# Mutations in a minibinder against a bacterial RAMP superfamily protein

Target, a bacterial RAMP superfamily protein or one domain of it: MSWNVYRLVYQAKSPIHIGWHTLGYINLTRYYIPGRTMWGAFVANLTRTYGDKGIEDYKTFEVLLTKDVLVSYFYPALEPEKPMLPKFTSGGLFYGDLPAHAFERQFVKSFGQTAVAPGSNTAQDQSIHESEYIAPVIKAEDGSQSQVYFVGYVFINDHAGINGKPVGWEGNSINLKRAVSEIFVGGDRTYGWGRLVIDDRFTEANPTKFFNAMEFLPSDDKSLVWFPGDIPGPIPAHVSVSSGLALKGDIEPLAGREWSARGPGQTIVSLNNTLCWMPGSILTEDQPQKRTFAIGSCGILTSGADDVSEPSQP

Starting binder, 69 residues: DEERREFARSAARAIVQLVDPNHRAVDLGFEYRGKPVALYEEIRGDLNDPADREALFERIYRELLEKLR

A model of the two together, with the target as the first chain:
Amino acid sequence: MSWNVYRLVYQAKSPIHIGWHTLGYINLTRYYIPGRTMWGAFVANLTRTYGDKGIEDYKTFEVLLTKDVLVSYFYPALEPEKPMLPKFTSGGLFYGDLPAHAFERQFVKSFGQTAVAPGSNTAQDQSIHESEYIAPVIKAEDGSQSQVYFVGYVFINDHAGINGKPVGWEGNSINLKRAVSEIFVGGDRTYGWGRLVIDDRFTEANPTKFFNAMEFLPSDDKSLVWFPGDIPGPIPAHVSVSSGLALKGDIEPLAGREWSARGPGQTIVSLNNTLCWMPGSILTEDQPQKRTFAIGSCGILTSGADDVSEPSQP
Amino acid sequence: DEERREFARSAARAIVQLVDPNHRAVDLGFEYRGKPVALYEEIRGDLNDPADREALFERIYRELLEKLR
């Protein structure tokens, strides 16, 4: 089984809000785009571009994006070659070379809204709501502007197809590039937020590295990656706790319904294996340079195959 | 043992951070080192009150410490 891998670079064209949790009246944003969010945008756009049967087409594209097309996490960058990856350190959480507070100051803004009850002589108890967002353009003190990019990967199986029609990045009957060159992610779309447009100048077919920190295995199995060398880097995705990997960082439940407005529940419920190490967690194993990871649906990393690396001669 | 405590503390903190006024319970399942773990906690009190948040954190933390043994 073989995979074609594409490194994709999107320009942010409007504020990006990836719902996380609320602090008081402020809806916090994640500082990266999880694979589940990219997955949802890809399924929706494939359905819109190639579907003609409504809900059945959506389910068909859901299956495709679970098995034969995989999407990684996407991370912000000012230079497309240098995505700002999370890393848990003894000095706290970093994004690229920036401590979290410096990243927040440069990239994260807030938008507030206030409602006043009609016909009242006094302000009622308002729900003053602020939403954090990642700015699509960064202004320097000298007035210059820098485009914010989001960088990640898509994996397309050689056998990917729908109803006998092959699926590929370009040149196939189902043309993924056509469907996902413009996508909308995250929340607050009533304000036109979440717009990402691919910058095809930076599309790279069959890269050798995953986020400049992990390498694809020497085999043809591009869905597996490993850490080269003696010093483990940060893992650029959620890693399921059920994988059994020894990591250091923070842990959170991935409550998919908590990210969308589709299913307000009174119970915080995680799907099986959705308690995860946060992106930026670091391996604590004795021999991390031999550690392999498999890229799953929605970009969550799990333990790779143990028999891929032969440790010694018989 | 220190690793188990750190895991339980980080998980409990993150779960409490997710809770809002509409939540009534936490119901999570996962595997820890090959063992299935089920975490269920009812949410009580006023979670705008720091004491009630701390009580929820403590209940989740202690349940995890016991179940991750």

In the starting complex, the binder's first strand paired through its backbone with target Gln266 and Ile268. Its first helix covered a largely hydrophobic surface that included target Val241, Ile251, Pro253, Leu275 and Trp277. All structures and binding outcomes were computed predictions, and none was measured. Each variant was made from and compared with the best design so far, called the reference.

## The binder's loop and first strand

H23F gave a large predicted loss in binding. Binder His23, in the loop before the strand, had rested against target Gln266 and Ile268, whereas the variant could not be placed reliably. Phenylalanine is larger and lacks histidine's polar nitrogens, and either difference may have mattered.

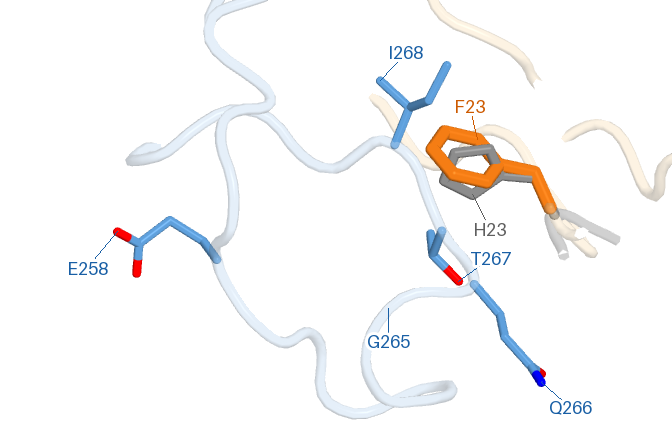
H23F near target Gln266 and Ile268, with the old side chain gray, the new one orange and target residues blue. The close-ups each come from a single predicted structure, whose polar contacts are dashed; the description keeps to bonds found in a majority of the models.

The S10D, R24I, A25N and V26L variant was predicted to lose much of its affinity. Binder Ser10 had hydrogen-bonded to the backbone of target Ile251, Arg24 and Ala25 had supplied backbone pairing, and Val26 had touched target Ile268. No dependable complex emerged. The new aspartate may have been repelled by target Asp250, but no mutation was isolated.

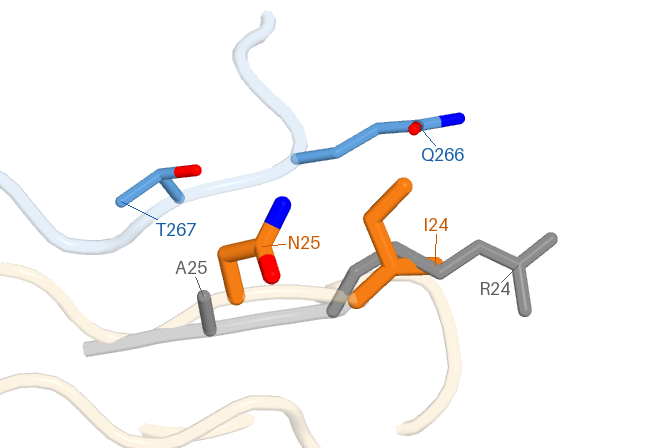
A25N and R24I, overlaid on the reference pose beside target Gln266 and Thr267.

On this prediction, Q17D, H23G, A25S and K67A would make binding far weaker. Binder Gln17 had contacted target His21, His23 and Ala25 had lain along target residues 266–268, and Lys67 had no lasting contact. The variant's position was unresolved. Glycine may have loosened the approach to the strand.

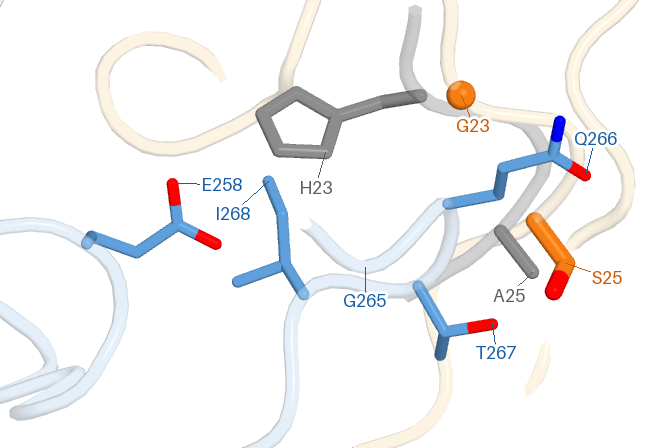
H23G and A25S, overlaid on the reference pose near target Gln266, Thr267 and Ile268.

Relative to the reference, R24H with A25S made the modelled interaction weaker. Binder Arg24 had paired with target Gln266, and binder Ala25 with Gln266 and Ile268 while touching Thr267. The variant had no reliable placement. Both new residues can form the same backbone bonds, so those bonds did not explain the loss.

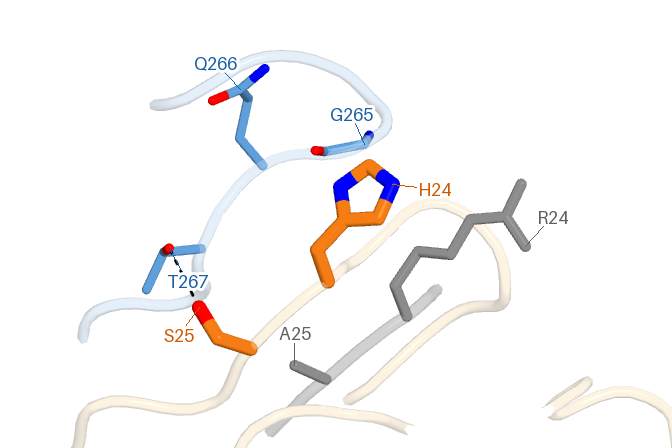
A25S and R24H beside target Gly265, Gln266 and Thr267.

## The surface around target Val241 and Ser242

With F7N applied, binding was expected to weaken greatly. Binder Phe7, on the first helix, had nestled among target Val241, Ile251, Leu275 and Trp277. Asparagine yielded no well-defined complex, probably because a small polar amide cannot fill this hydrophobic patch.

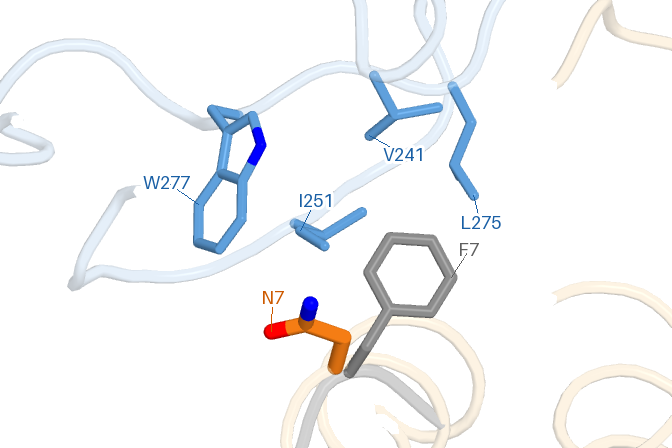
F7N among target Val241, Ile251, Leu275 and Trp277.

For the E31D variant, the interface was predicted to bind better, and it became the reference. Like the glutamate, binder Asp31 on the first strand touched target Ser242 and hydrogen-bonded to it through its own backbone, so local contacts did not explain the gain. The binder shifted, however. Its Ile15 and Leu18 reached target Leu271, and its His23 exchanged target Ile268 for Thr267. Binder Phe7 lost target Leu275, and Ile15 left target Pro253.

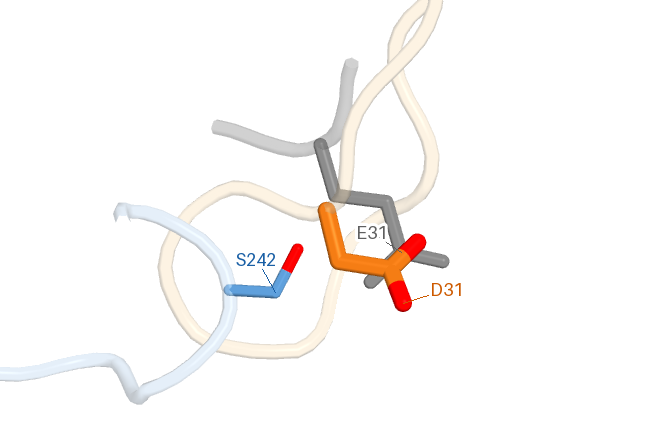
E31D beside target Ser242.

## The helix face and neighbouring loop

L18Y gave a predicted loss. Binder Leu18 had contacted target Leu271, whereas Tyr18 lay against target Pro253. Binder Ile15 also lost Leu271, and Ser10 lost its hydrogen bonds to target Asp250 and Ile251, suggesting that tyrosine disturbed the seating of the helix.

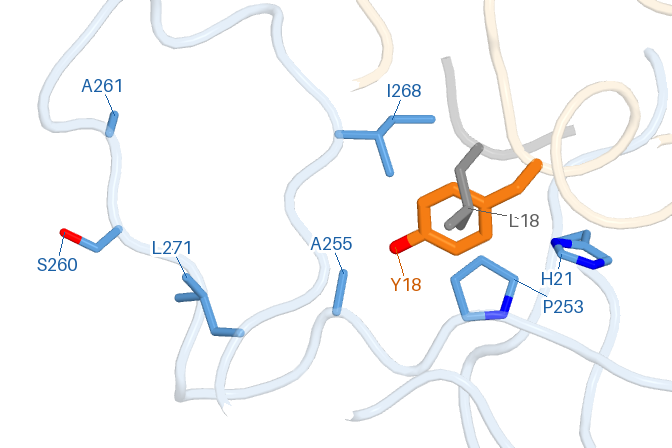
L18Y near target Pro253, Ala255 and Leu271.

The S10R and L18F variant was predicted to gain affinity, and both mutations were carried forward. Binder Arg10 replaced the serine's hydrogen bonds with a salt bridge to target Asp250 and a hydrogen bond to the backbone of Gly249. Binder Phe18 kept target Leu271 and added Pro253, Ala255 and Val269, although binder Ala14 lost target Glu252. This nonpolar surface may suit a ring without tyrosine's hydroxyl, but the gain could not be assigned to either mutation alone.

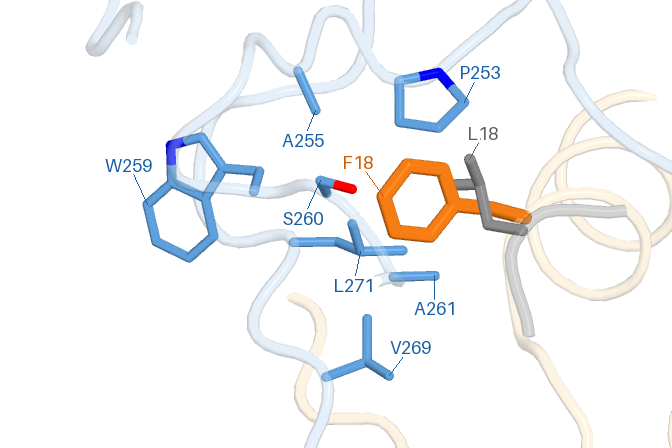
L18F among target Pro253, Ala255, Val269 and Leu271.

As modelled, E3L, I15A, N22H and R24Y would make binding much weaker. Binder Glu3 had sat near the like-charged target Asp286, and Ile15 against target Leu271. In the binder's loop, Asn22 had grazed the target and Arg24 had paired with target Thr267. The variant found no clear binding position. Any relief of repulsion was apparently outweighed, perhaps by the loss of isoleucine's bulk.

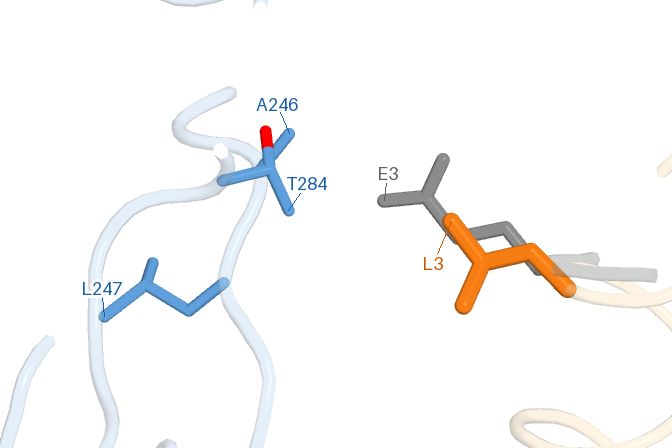
E3L, overlaid on the reference pose near target Ala246, Leu247 and Thr284.

## The paired strands and adjoining hydrophobic surface

Relative to the reference, V19I with G29D left the predicted interaction about the same, and neither was kept. Binder Val19 had only brushed target Val269, and Ile19 made no persistent contact. Binder Asp29 preserved glycine's backbone bonds to target Asn272 and Asn273, adding packing against the former and a hydrogen bond to the latter without evident benefit.

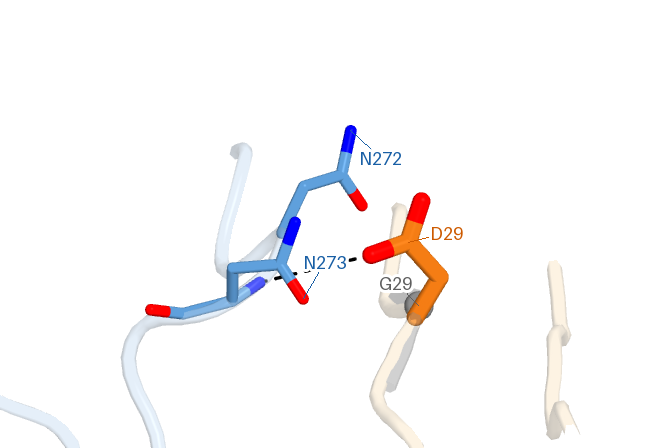
G29D beside target Asn272 and Asn273.

When D27V and R33H were applied, binding was expected to weaken sharply. Binder Asp27 had paired with the backbone of target Val269 and Leu271 and hydrogen-bonded to Asn272, while binder Arg33 had only skimmed target Gly244 and Ala246. The variant could not be positioned with confidence. Losing a polar side chain at position 27 was a plausible cause, though R33H may have contributed.

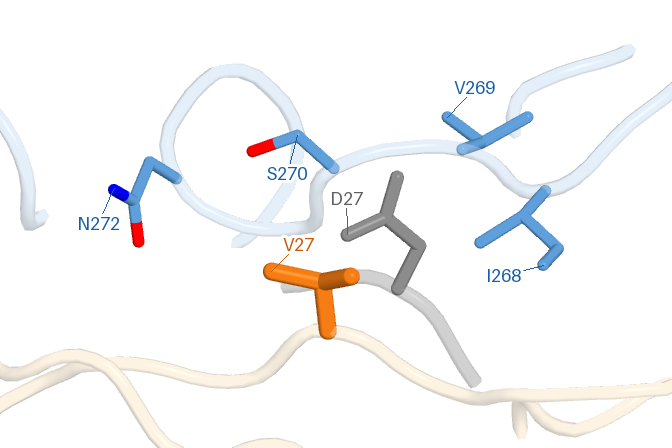
D27V near target Val269, Ser270 and Asn272.

For the F7E, R24K, R33F and Y40F variant, computed binding was far worse. Binder Phe7 had contacted target Val241, Ile251 and Trp277, Arg24 had paired with target Thr267, and Arg33 and Tyr40 had been marginal. No trustworthy complex resulted. Placing a charge in the hydrophobic patch was the likeliest cause, consistent with F7N.

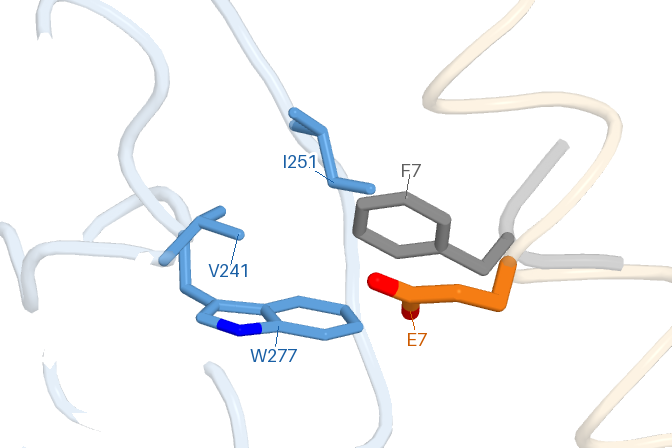
F7E, overlaid on the reference pose among target Val241, Ile251 and Trp277.

A11V, H23D, D27E and L28V together gave a predicted gain and formed the new reference. Binder Ala11 had scarcely reached target Ile251, whereas Val11 packed against both Ile251 and Leu275. Binder Asp23 kept histidine's contact with target Val269, lost Thr267 and formed a salt bridge with Arg257, which neither phenylalanine nor glycine could offer.

On the binder's strand, Glu27 retained the backbone pairing and traded the hydrogen bond to target Asn272 for contact with Ser270. Binder Val28, like leucine, lay against target Leu271 and Leu275. Binder Arg10 and Ala14 gained target Ile251, while binder Gln17 left target His21. Fuller packing and the new charge pair may both have helped, but their effects were not separated.

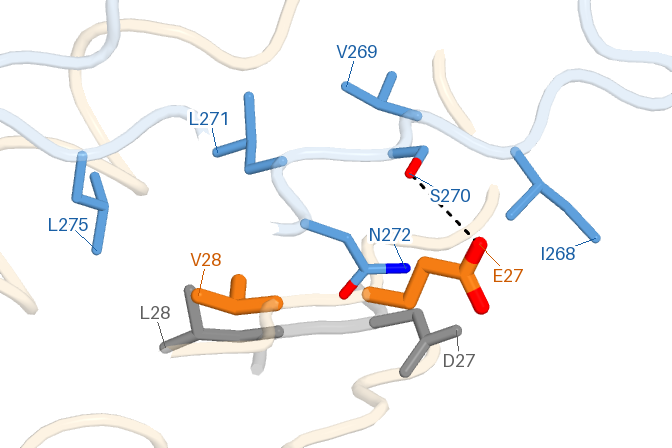
D27E and L28V near target Val269, Ser270, Leu271 and Leu275.

The V28Y variant was predicted to lose a great deal of affinity. Binder Tyr28 kept target Leu275 but left Leu271 for Pro253, Asn273 and Thr274. The binder moved: its Phe18 reached target Trp20 and His21, its Phe7 lost Trp277, and its Arg10 no longer packed against Gly249 and Ile251. Tyrosine was probably too bulky for a space that accepted leucine and valine.

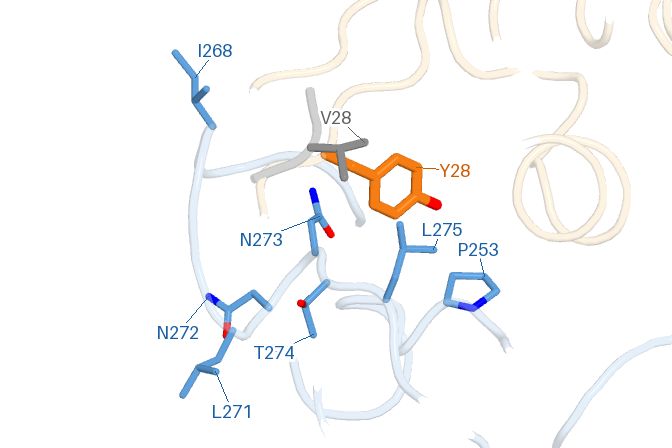
V28Y among target Pro253, Leu271, Asn273 and Leu275.

On this prediction, R10F with F18L would make binding far weaker. Binder Arg10 had formed the salt bridge with target Asp250, and binder Phe18 had spanned target Pro253, Ala255, Arg257, Val269 and Leu271. The variant's placement was uncertain. It removed a positive charge and shrank a broadly packed side chain, and either change could have contributed.

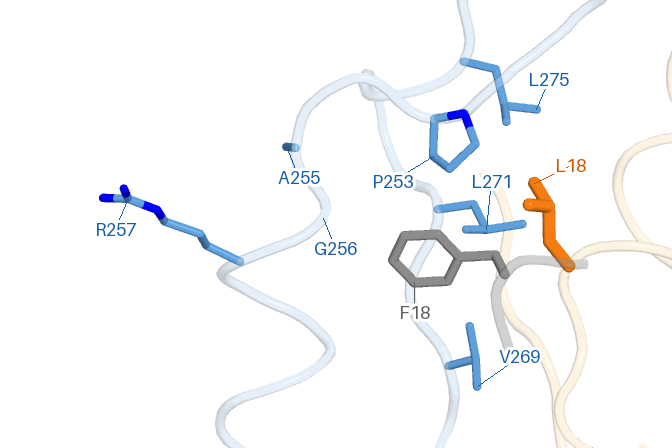
F18L near target Pro253, Ala255, Arg257, Val269 and Leu271.

## The complete interface

The best design carried S10R, A11V, L18F, H23D, D27E, L28V and E31D. It was predicted to bind far better than the starting binder, with a confidently modelled interface.

Final binder: DEERREFARRVARAIVQFVDPNDRAVEVGFDYRGKPVALYEEIRGDLNDPADREALFERIYRELLEKLR

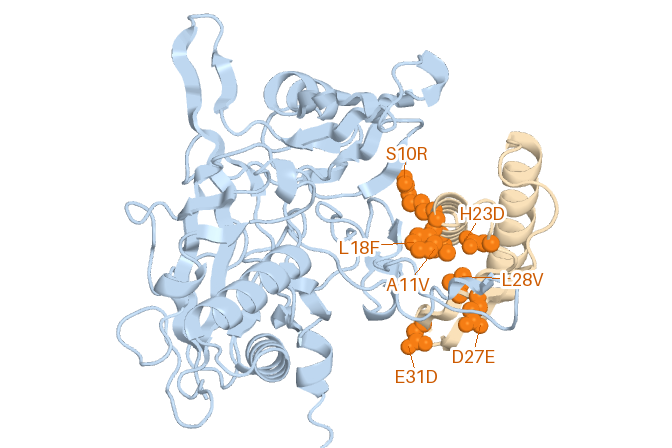
The final complex, with the target pale blue, the binder pale orange and side chains that differ from the start shown as orange spheres.

The predictions favored a binder strand paired with the backbone of target Thr267, Val269, Leu271 and Asn273, beside a hydrophobic helix face. On that face they favored phenylalanine at position 7, against target Val241, Ile251 and Trp277, and at position 18, against target Pro253, Ala255, Val269 and Leu271. Aliphatic side chains at binder positions 11, 15 and 28 covered target Ile251, Leu271 and Leu275.

Around this core, the favored design matched binder Arg10 to target Asp250, and binder Asp20 and Asp23 to target Arg257. It also had an acidic residue at position 27 and aspartate at 31. Among the retained mutations, only E31D was tested alone.

The predictions argued against polar or charged residues at binder position 7, tyrosine at 18 or 28, and phenylalanine at 23. Less directly, they disfavored shortening Ile15 or removing the charges at positions 10 and 27.